The target is a cupin from Rhodoblastus sphagnicola, possibly a single domain of the protein.

Target sequence: MGSAADRIKDIGPQPQSFDIERATKENSNYRSVAWSGRYLQVTLMSIPVGGDIGLEAHPETDQFLRLDAGSGRVQMGAGKDQLTFEKDVSDGWCVLVPAGTWHNITNTGATPMQVYTIYAPAHHAPDKVQATAAGAEADKDDEPAAWSVQPKHAPDQHG

Starting minibinder sequence: DEFDLSEDEVLAILSDSETIEKLFSRFKAKIKEAEKNGVNADAIYQLFEALKKQASKKNFKQSRIYLRSLLRELRELEEEEKKKKKKKKR

Backbone model:
Amino acid sequence: MGSAADRIKDIGPQPQSFDIERATKENSNYRSVAWSGRYLQVTLMSIPVGGDIGLEAHPETDQFLRLDAGSGRVQMGAGKDQLTFEKDVSDGWCVLVPAGTWHNITNTGATPMQVYTIYAPAHHAPDKVQATAAGAEADKDDEPAAWSVQPKHAPDQHG
Amino acid sequence: DEFDLSEDEVLAILSDSETIEKLFSRFKAKIKEAEKNGVNADAIYQLFEALKKQASKKNFKQSRIYLRSLLRELRELEEEEKKKKKKKKR
């Protein structure tokens, strides 16, 4: 049983190592930022049945995502109305999102979709914990660390 | 098969919120009977709520994804119920 006390605490930019597969599978938060460095940031996500990561684009951030449990449907494209890349994904699959690409991953299974992500550069506040998607959408204090490379355009979309 | 909807049926369901509620009502008795036989239907309820939410926003791409997931889960619920009925008779 995962709790806030058992989550990976973000000690970036200090050196760190942890069992990311176990941390990802045990994470119960919609998003938990696990490490925030100068050039990349690691987050863990748990997407409930009936949920998704949220349609968005990051103008100046590449994103890597990996599923360690569950199944999903990835959609990507040049615009909100142009999601021409679609593919089913499951345990062990990765998703590579170029900067500026609209993307979403929807949980298509009957159990939570467990994902870890890498943003380059960082997108979220260090050590941020967002228990639910609604909380993440409402969160106004989610800015990257001062020690991270900053995107030139402030993101307005959730991720 | 009541779980195998044509593309036209999918579009009709996604274009009208009243049709989504009729879909739920059509399966409600099957869901309740499966729960009485020990089948967990939590995912099905979550998928119905997700479908209703996205359809009310006219987000038809997301609605289609949830509808297909929902129909798959409803078929699996019926299959699991059949297995539990066979075990009770043994």
């Amino acid at each position: 049983m995962g709790s806030a006390a058992d989550r990976i605490k973000d000690i970036g930019p200090q050196p760190q190592s942890f069992d990311i597969e176990r941390a990802t599978k045990e994470n119960s938060n919609y998003r938990s930022v696990a490490w925030s460095g100068r050039y990349l940031q690691v987050t863990l996500m748990s997407i409930p049945v009936g949920g998704d990561i949220g349609l968005e684009a990051h103008p100046e951030t590449d994103q890597f995502l990996r599923l360690d449990a569950g199944s999903g449907r990835v959609q990507m494209g040049a615009g909100k109305d142009q999601l021409t890349f679609e593919k089913d994904v499951s345990d062990g699959w990765c998703v590579l999102v170029p900067a500026g690409t609209w993307h979403n991953i929807t949980n298509t299974g009957a159990t939570p979709m467990q994902v870890y992500t890498i943003y380059a550069p960082a997108h979220h506040a260090p050590d941020k914990v967002q228990a639910t998607a609604a909380g993440a959408e409402a969160d106004k204090d989610d800015e990257p660390a001062a020690w991270s490379v900053q995107p030139k355009h402030a993101p307005d979309q959730h991720g | 098969d009541e779980f195998d909807l044509s593309e036209d049926e999918v579009l009709a369901i996604l274009s009208d919120s009243e049709t989504i509620e009729k879909l739920f009502s059509r399966f409600k008795a099957k869901i309740k009977e499966a729960e009485k036989n020990g089948v967990n239907a939590d995912a099905i309820y979550q998928l119905f709520e997700a479908l209703k939410k996205q359809a009310s926003k006219k987000n038809f791409k997301q609605s289609r994804i949830y509808l297909r997931s929902l129909l798959r889960e409803l078929r699996e619920l019926e299959e699991e119920e059949k297995k539990k009925k066979k075990k009770k008779k043994r």

All structures and binding effects described here are computed rather than measured.

Q: What does Y45R, in binder helix 3, do to the starting design?

A: Predicted binding is improved, and this variant becomes the template. Neither side chain keeps contact with the target, but in helix 4, binder R64 gains a salt bridge to target E86 and binder I65 packs against target Q75. The effect therefore seems indirect.

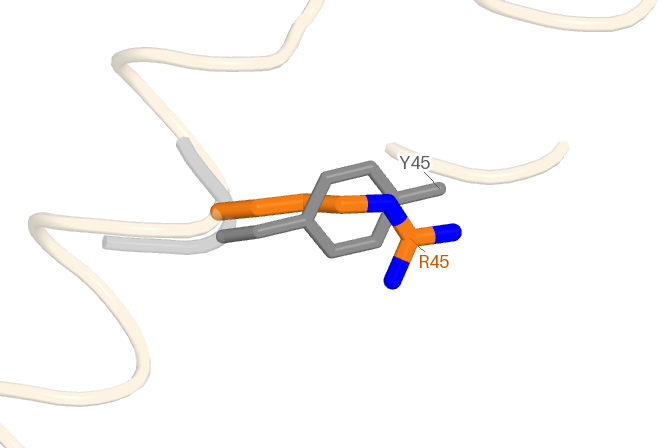
Y45R, with no target residue near enough to draw; close-ups show old side chains in gray, new ones in orange and target residues in blue. Only one of the repeated predictions is pictured each time, with dashes for its possible hydrogen bonds; only those that persist from model to model count as bonds in the text.

Q: How does the template respond to N37K, Y66L and R72N?

A: It ranks lower, so the mutations are dropped. In helix 4, L66 still packs against target G50 and T106 but lacks tyrosine's hydroxyl and its hydrogen bond to the G50 backbone. N72 loses arginine's faint touch on target T108, while position 37 makes no contact. No single mutation can be blamed.

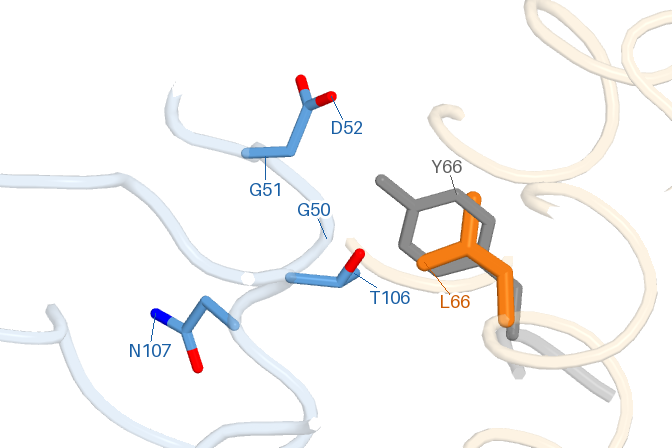
Y66L beside target G50, G51, D52 and T106.

Q: What follows from S69A and E73N in helix 4?

A: The variant ranks higher and is the new template. A69 packs on target T108 but gives up serine's hydrogen bond to its backbone. N73 now supplies such a bond, where glutamate only grazed target A110, and binder R72 gains a salt bridge to target D88. An amide can donate to a backbone carbonyl as a carboxylate cannot, which may help, though the mutations are not tested separately.

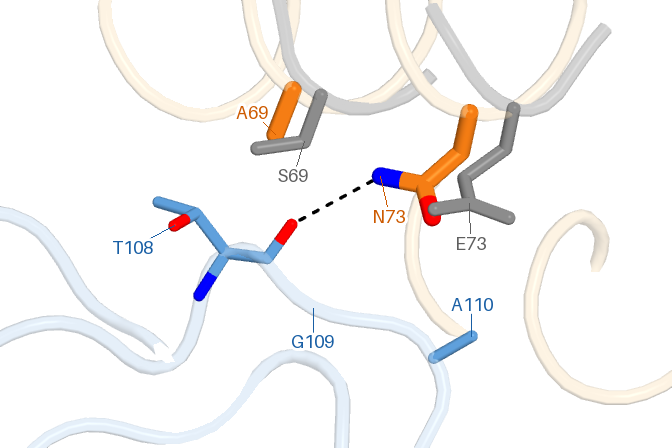
S69A and E73N with target T108, G109 and A110.

Q: What about L11A, I44V and L47I together?

A: Predicted binding is improved, and all three enter the template. Only position 47, in helix 3, touches the target, packing on V49 before and after. Isoleucine's shape may suit that hydrophobic spot, or the smaller side chains at 11 and 44 may adjust the fold; the contacts cannot decide.

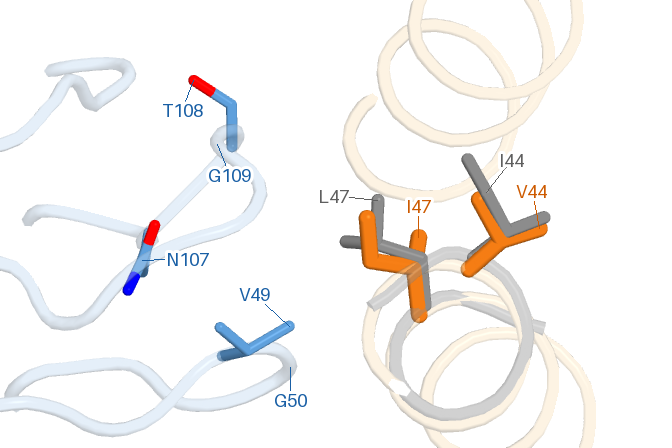
L47I and I44V near target V49, G50 and G109.

Q: And shortening that isoleucine, with I47V?

A: This ranks lower, and I47 stays. Valine merely brushes target V49, G50 and G109, and binder N73 loses its bond to target T108. With one carbon fewer, the side chain is probably too short to pack well.

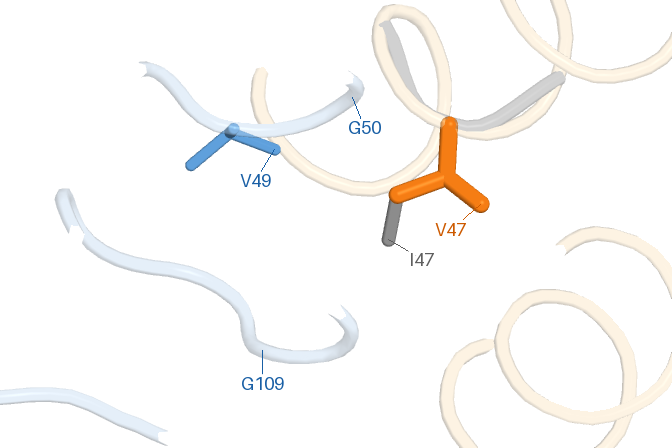
I47V facing target V49, G50 and G109.

Q: How does Y66L fare alongside I31F?

A: Predicted binding is essentially unchanged, and the template stands. Position 31 makes no contact. L66 keeps packing on target G50 but loses the backbone hydrogen bond and the contact with target T106. Tyrosine thus looks dispensable here, unless F31 compensates.

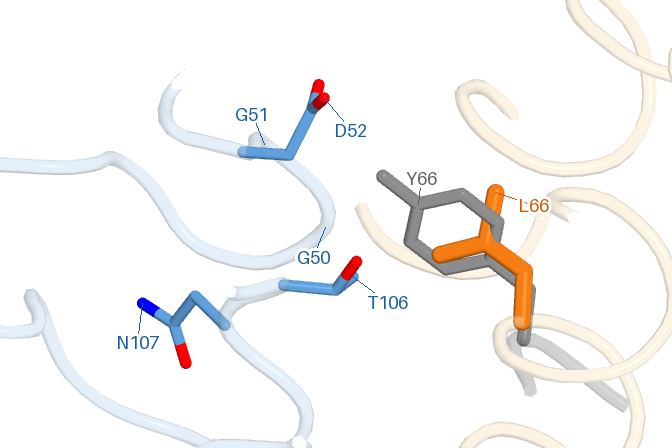
Y66L with target G50, D52 and T106.

Q: What is the effect of Q62K in helix 4?

A: Predicted binding is reduced, so Q62 remains. Lysine keeps a hydrogen bond to target T106 and adds a salt bridge to target D52. The contacts do not explain the decline, though the new pair may not repay the cost of stripping water from its charges.

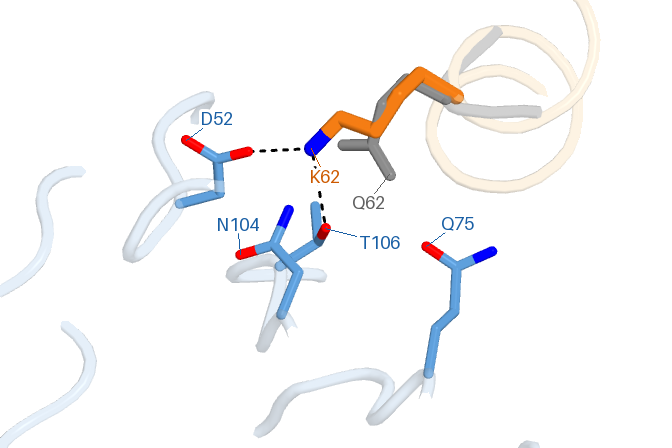
Q62K among target D52, Q75, N104 and T106.

Q: Where do E2P, R26E and A41L leave the design?

A: Far lower in rank, and they are discarded. None of these positions contacts the target, yet binder R64 and R72 lose their salt bridges to target E86 and D88, and binder K61 leaves target D81. A shift in fold or docking is plausible, but the responsible mutation is unknown.

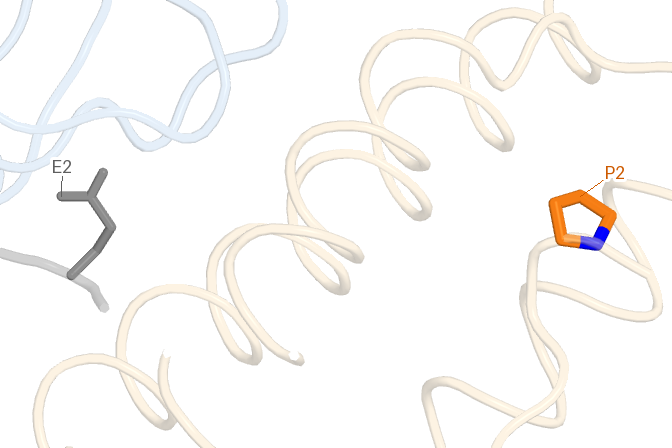
E2P, with the old binder laid onto the new pose and no target residue in range.

Q: What comes of Q54K with E80A?

A: The pair ranks lower and is not kept. K54, in helix 3, forms a salt bridge to target D52 where glutamine had no steady contact; position 80 touches nothing on the target. Binder Q62 gains a hydrogen bond to target Q75, but the bridge from binder R72 to target D88 disappears, perhaps an unfavorable trade.

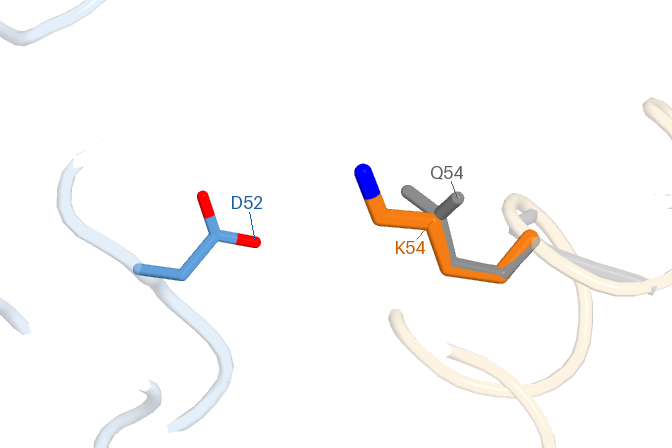
Q54K next to target D52.

Q: How do Q46R, R64K and R72L compare with the template?

A: Predicted binding is greatly reduced, and the template is retained. R46 still packs on target V49 and K64 still pairs with target E86, but uncharged L72 cannot replace the bridge to target D88. That loss is the likeliest cause, although the other mutations may contribute.

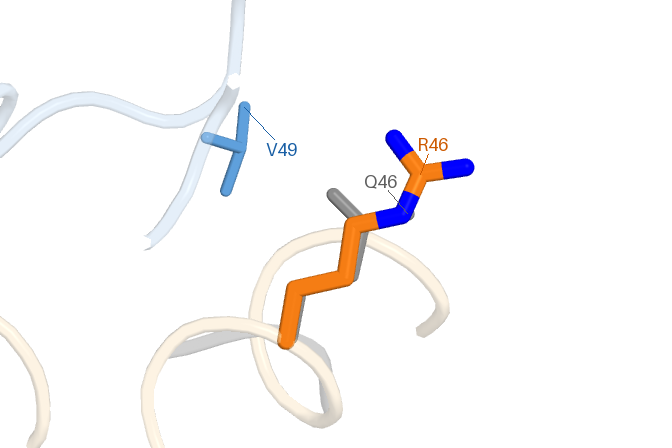
Q46R beside target V49.

Q: What happens when Q54K is paired with A12E?

A: This variant ranks lower and is set aside. Position 12 makes no contact. K54 again bridges to target D52, while binder Q62 and Y66 gain hydrogen bonds to target Q75 and D52, respectively. These gains do not explain the result; lysine at 54, common to two lower-ranking variants, is a suspect.

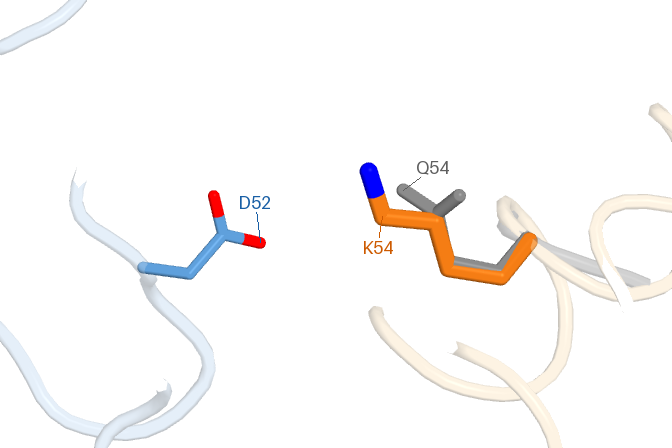
Q54K and target D52.

Q: Does S6T, in a binder loop, matter?

A: The rank is about level, so S6 stays. Neither small hydroxyl side chain holds a contact with the target.

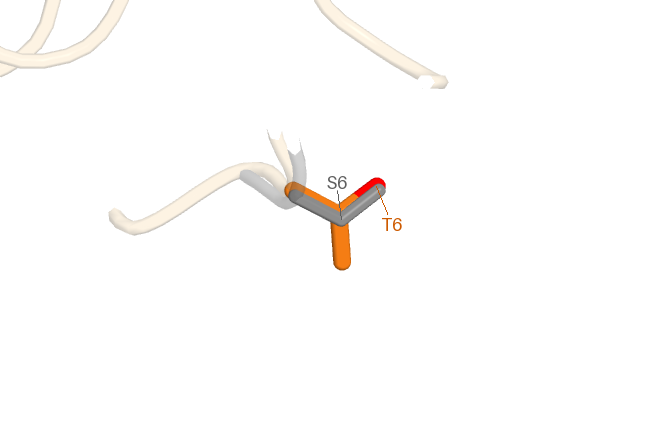
S6T, with no target residue close enough to show.

Q: What do A43I and K61I do?

A: They rank far lower and are rejected. I43, in helix 3, adds target V49 to alanine's contact with target A110, while position 61, in helix 4, moves from target D81 to L83. Binder Q46, R72 and N73 lose their holds on target V49, D88 and T108, respectively. Extra bulk at 43 may dislodge the helices, though K61I could share the blame.

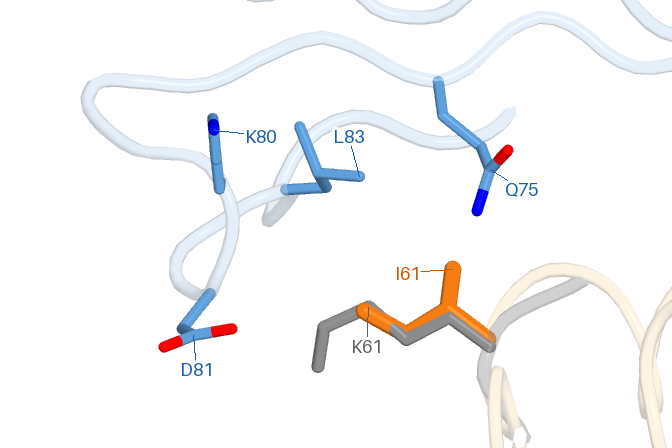
K61I near target K80, D81 and L83.

Q: And K89G, near the binder's C-terminus?

A: Predicted binding hardly moves, and the template is kept. This loop position has no steady target contact with or without its charge.

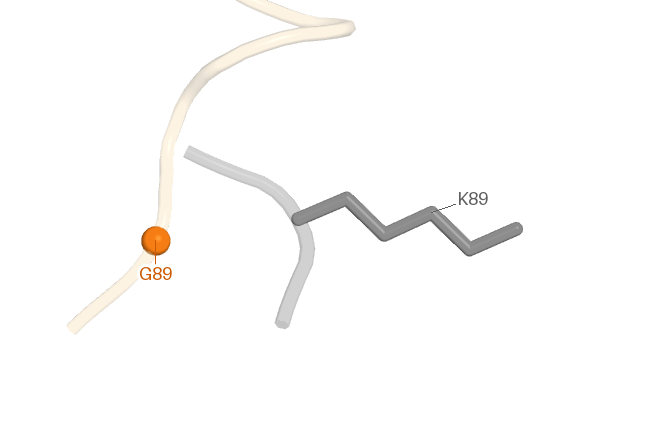
K89G, with the old binder laid onto the new pose and no target residue nearby.

Q: What does D8E in helix 1 change?

A: The rank is much the same, and D8 remains. The mutation preserves the charge at a position that does not engage the target.

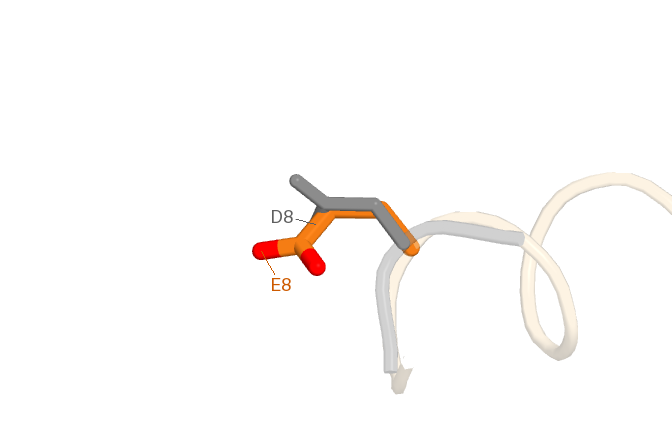
D8E, too far from the target for any of its residues to be drawn.

Q: How does A43L fare on its own?

A: Predicted binding is sharply reduced, and A43 stays. Alanine packs on target A110, whereas the leucine variant cannot be placed reliably on the target at all. Together with the isoleucine result, this suggests room for only a small side chain.

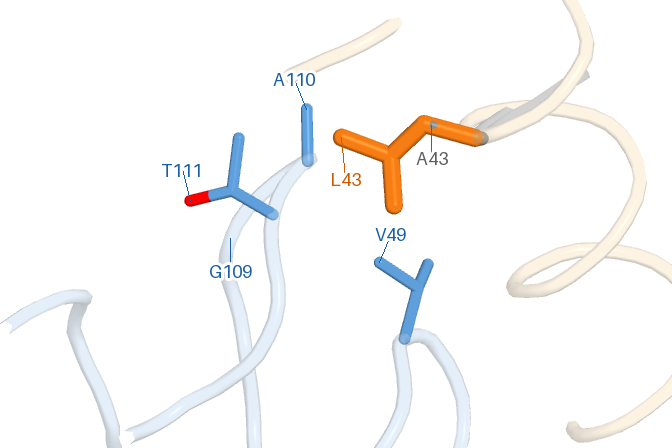
A43L laid onto the earlier design's pose, with target V49, G109, A110 and T111.

Q: What results from Q62N?

A: A lower rank, so glutamine is retained. Asparagine loses the hydrogen bond to target T106 and only skims target Q75, while binder K61 leaves target D81. The same amide on a shorter chain apparently cannot reach.

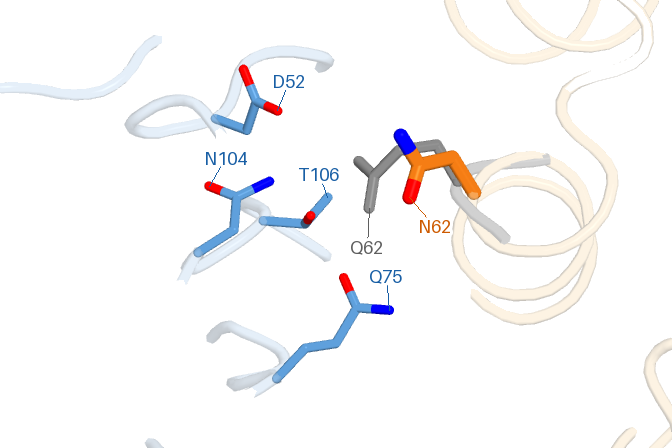
Q62N with target D52, Q75, N104 and T106.

Q: What about K82R in helix 4?

A: Predicted binding is about unchanged, and the mutation is not adopted. One positive side chain replaces another, and neither makes steady contact with the target.

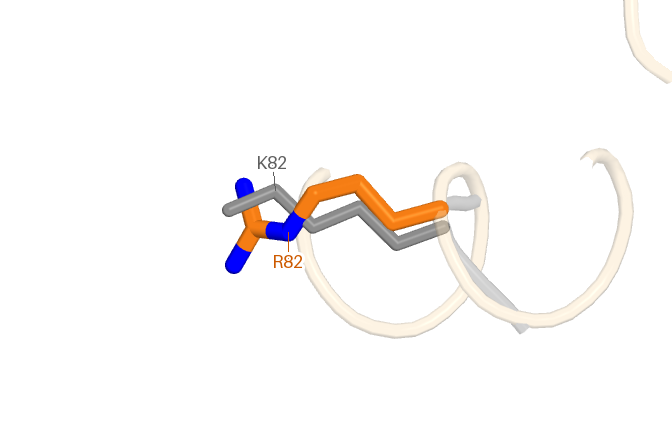
K82R, with no target residue within drawing distance.

The best design carries L11A, I44V, Y45R, L47I, S69A and E73N. It ranks far higher than the start, and its interface is predicted with confidence.

Final sequence: DEFDLSEDEVAAILSDSETIEKLFSRFKAKIKEAEKNGVNADAVRQIFEALKKQASKKNFKQSRIYLRALLRNLRELEEEEKKKKKKKKR

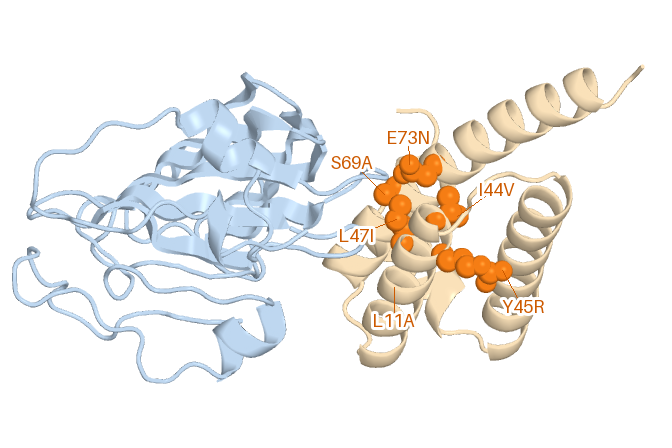
The final complex, with the target pale blue, the binder pale orange and side chains that differ from the start as orange spheres.

The predictions favor a binder whose helix 3 fits closely against the target's loops: small A43 on target A110, Q46 and hydrophobic I47 on target V49, and A50 on target G50.

Along helix 4, they favor positive side chains facing the acidic strand, with R64 pairing with target E86, and R68 and R72 with target D88, although R68 also lies near the like charge of target R73. Neutral amides provide hydrogen bonds, from Q62 to target T106 and from N73 to the target T108 backbone. Packing comes from K61 on target D81, I65 on target R73, Q75 and T106, A69 on target T108, and Y66 on target G50 and T106, where leucine may be tolerated.

The predictions argue against bulk at 43, shortening I47 or Q62, and probably removing the charge at 72. Every variant that reaches target D52 with a lysine, from 54 or 62, ranks lower despite the added salt bridge. Single changes at 6, 8, 82 and 89 matter little, but other positions without target contacts can still influence how the interface is modelled.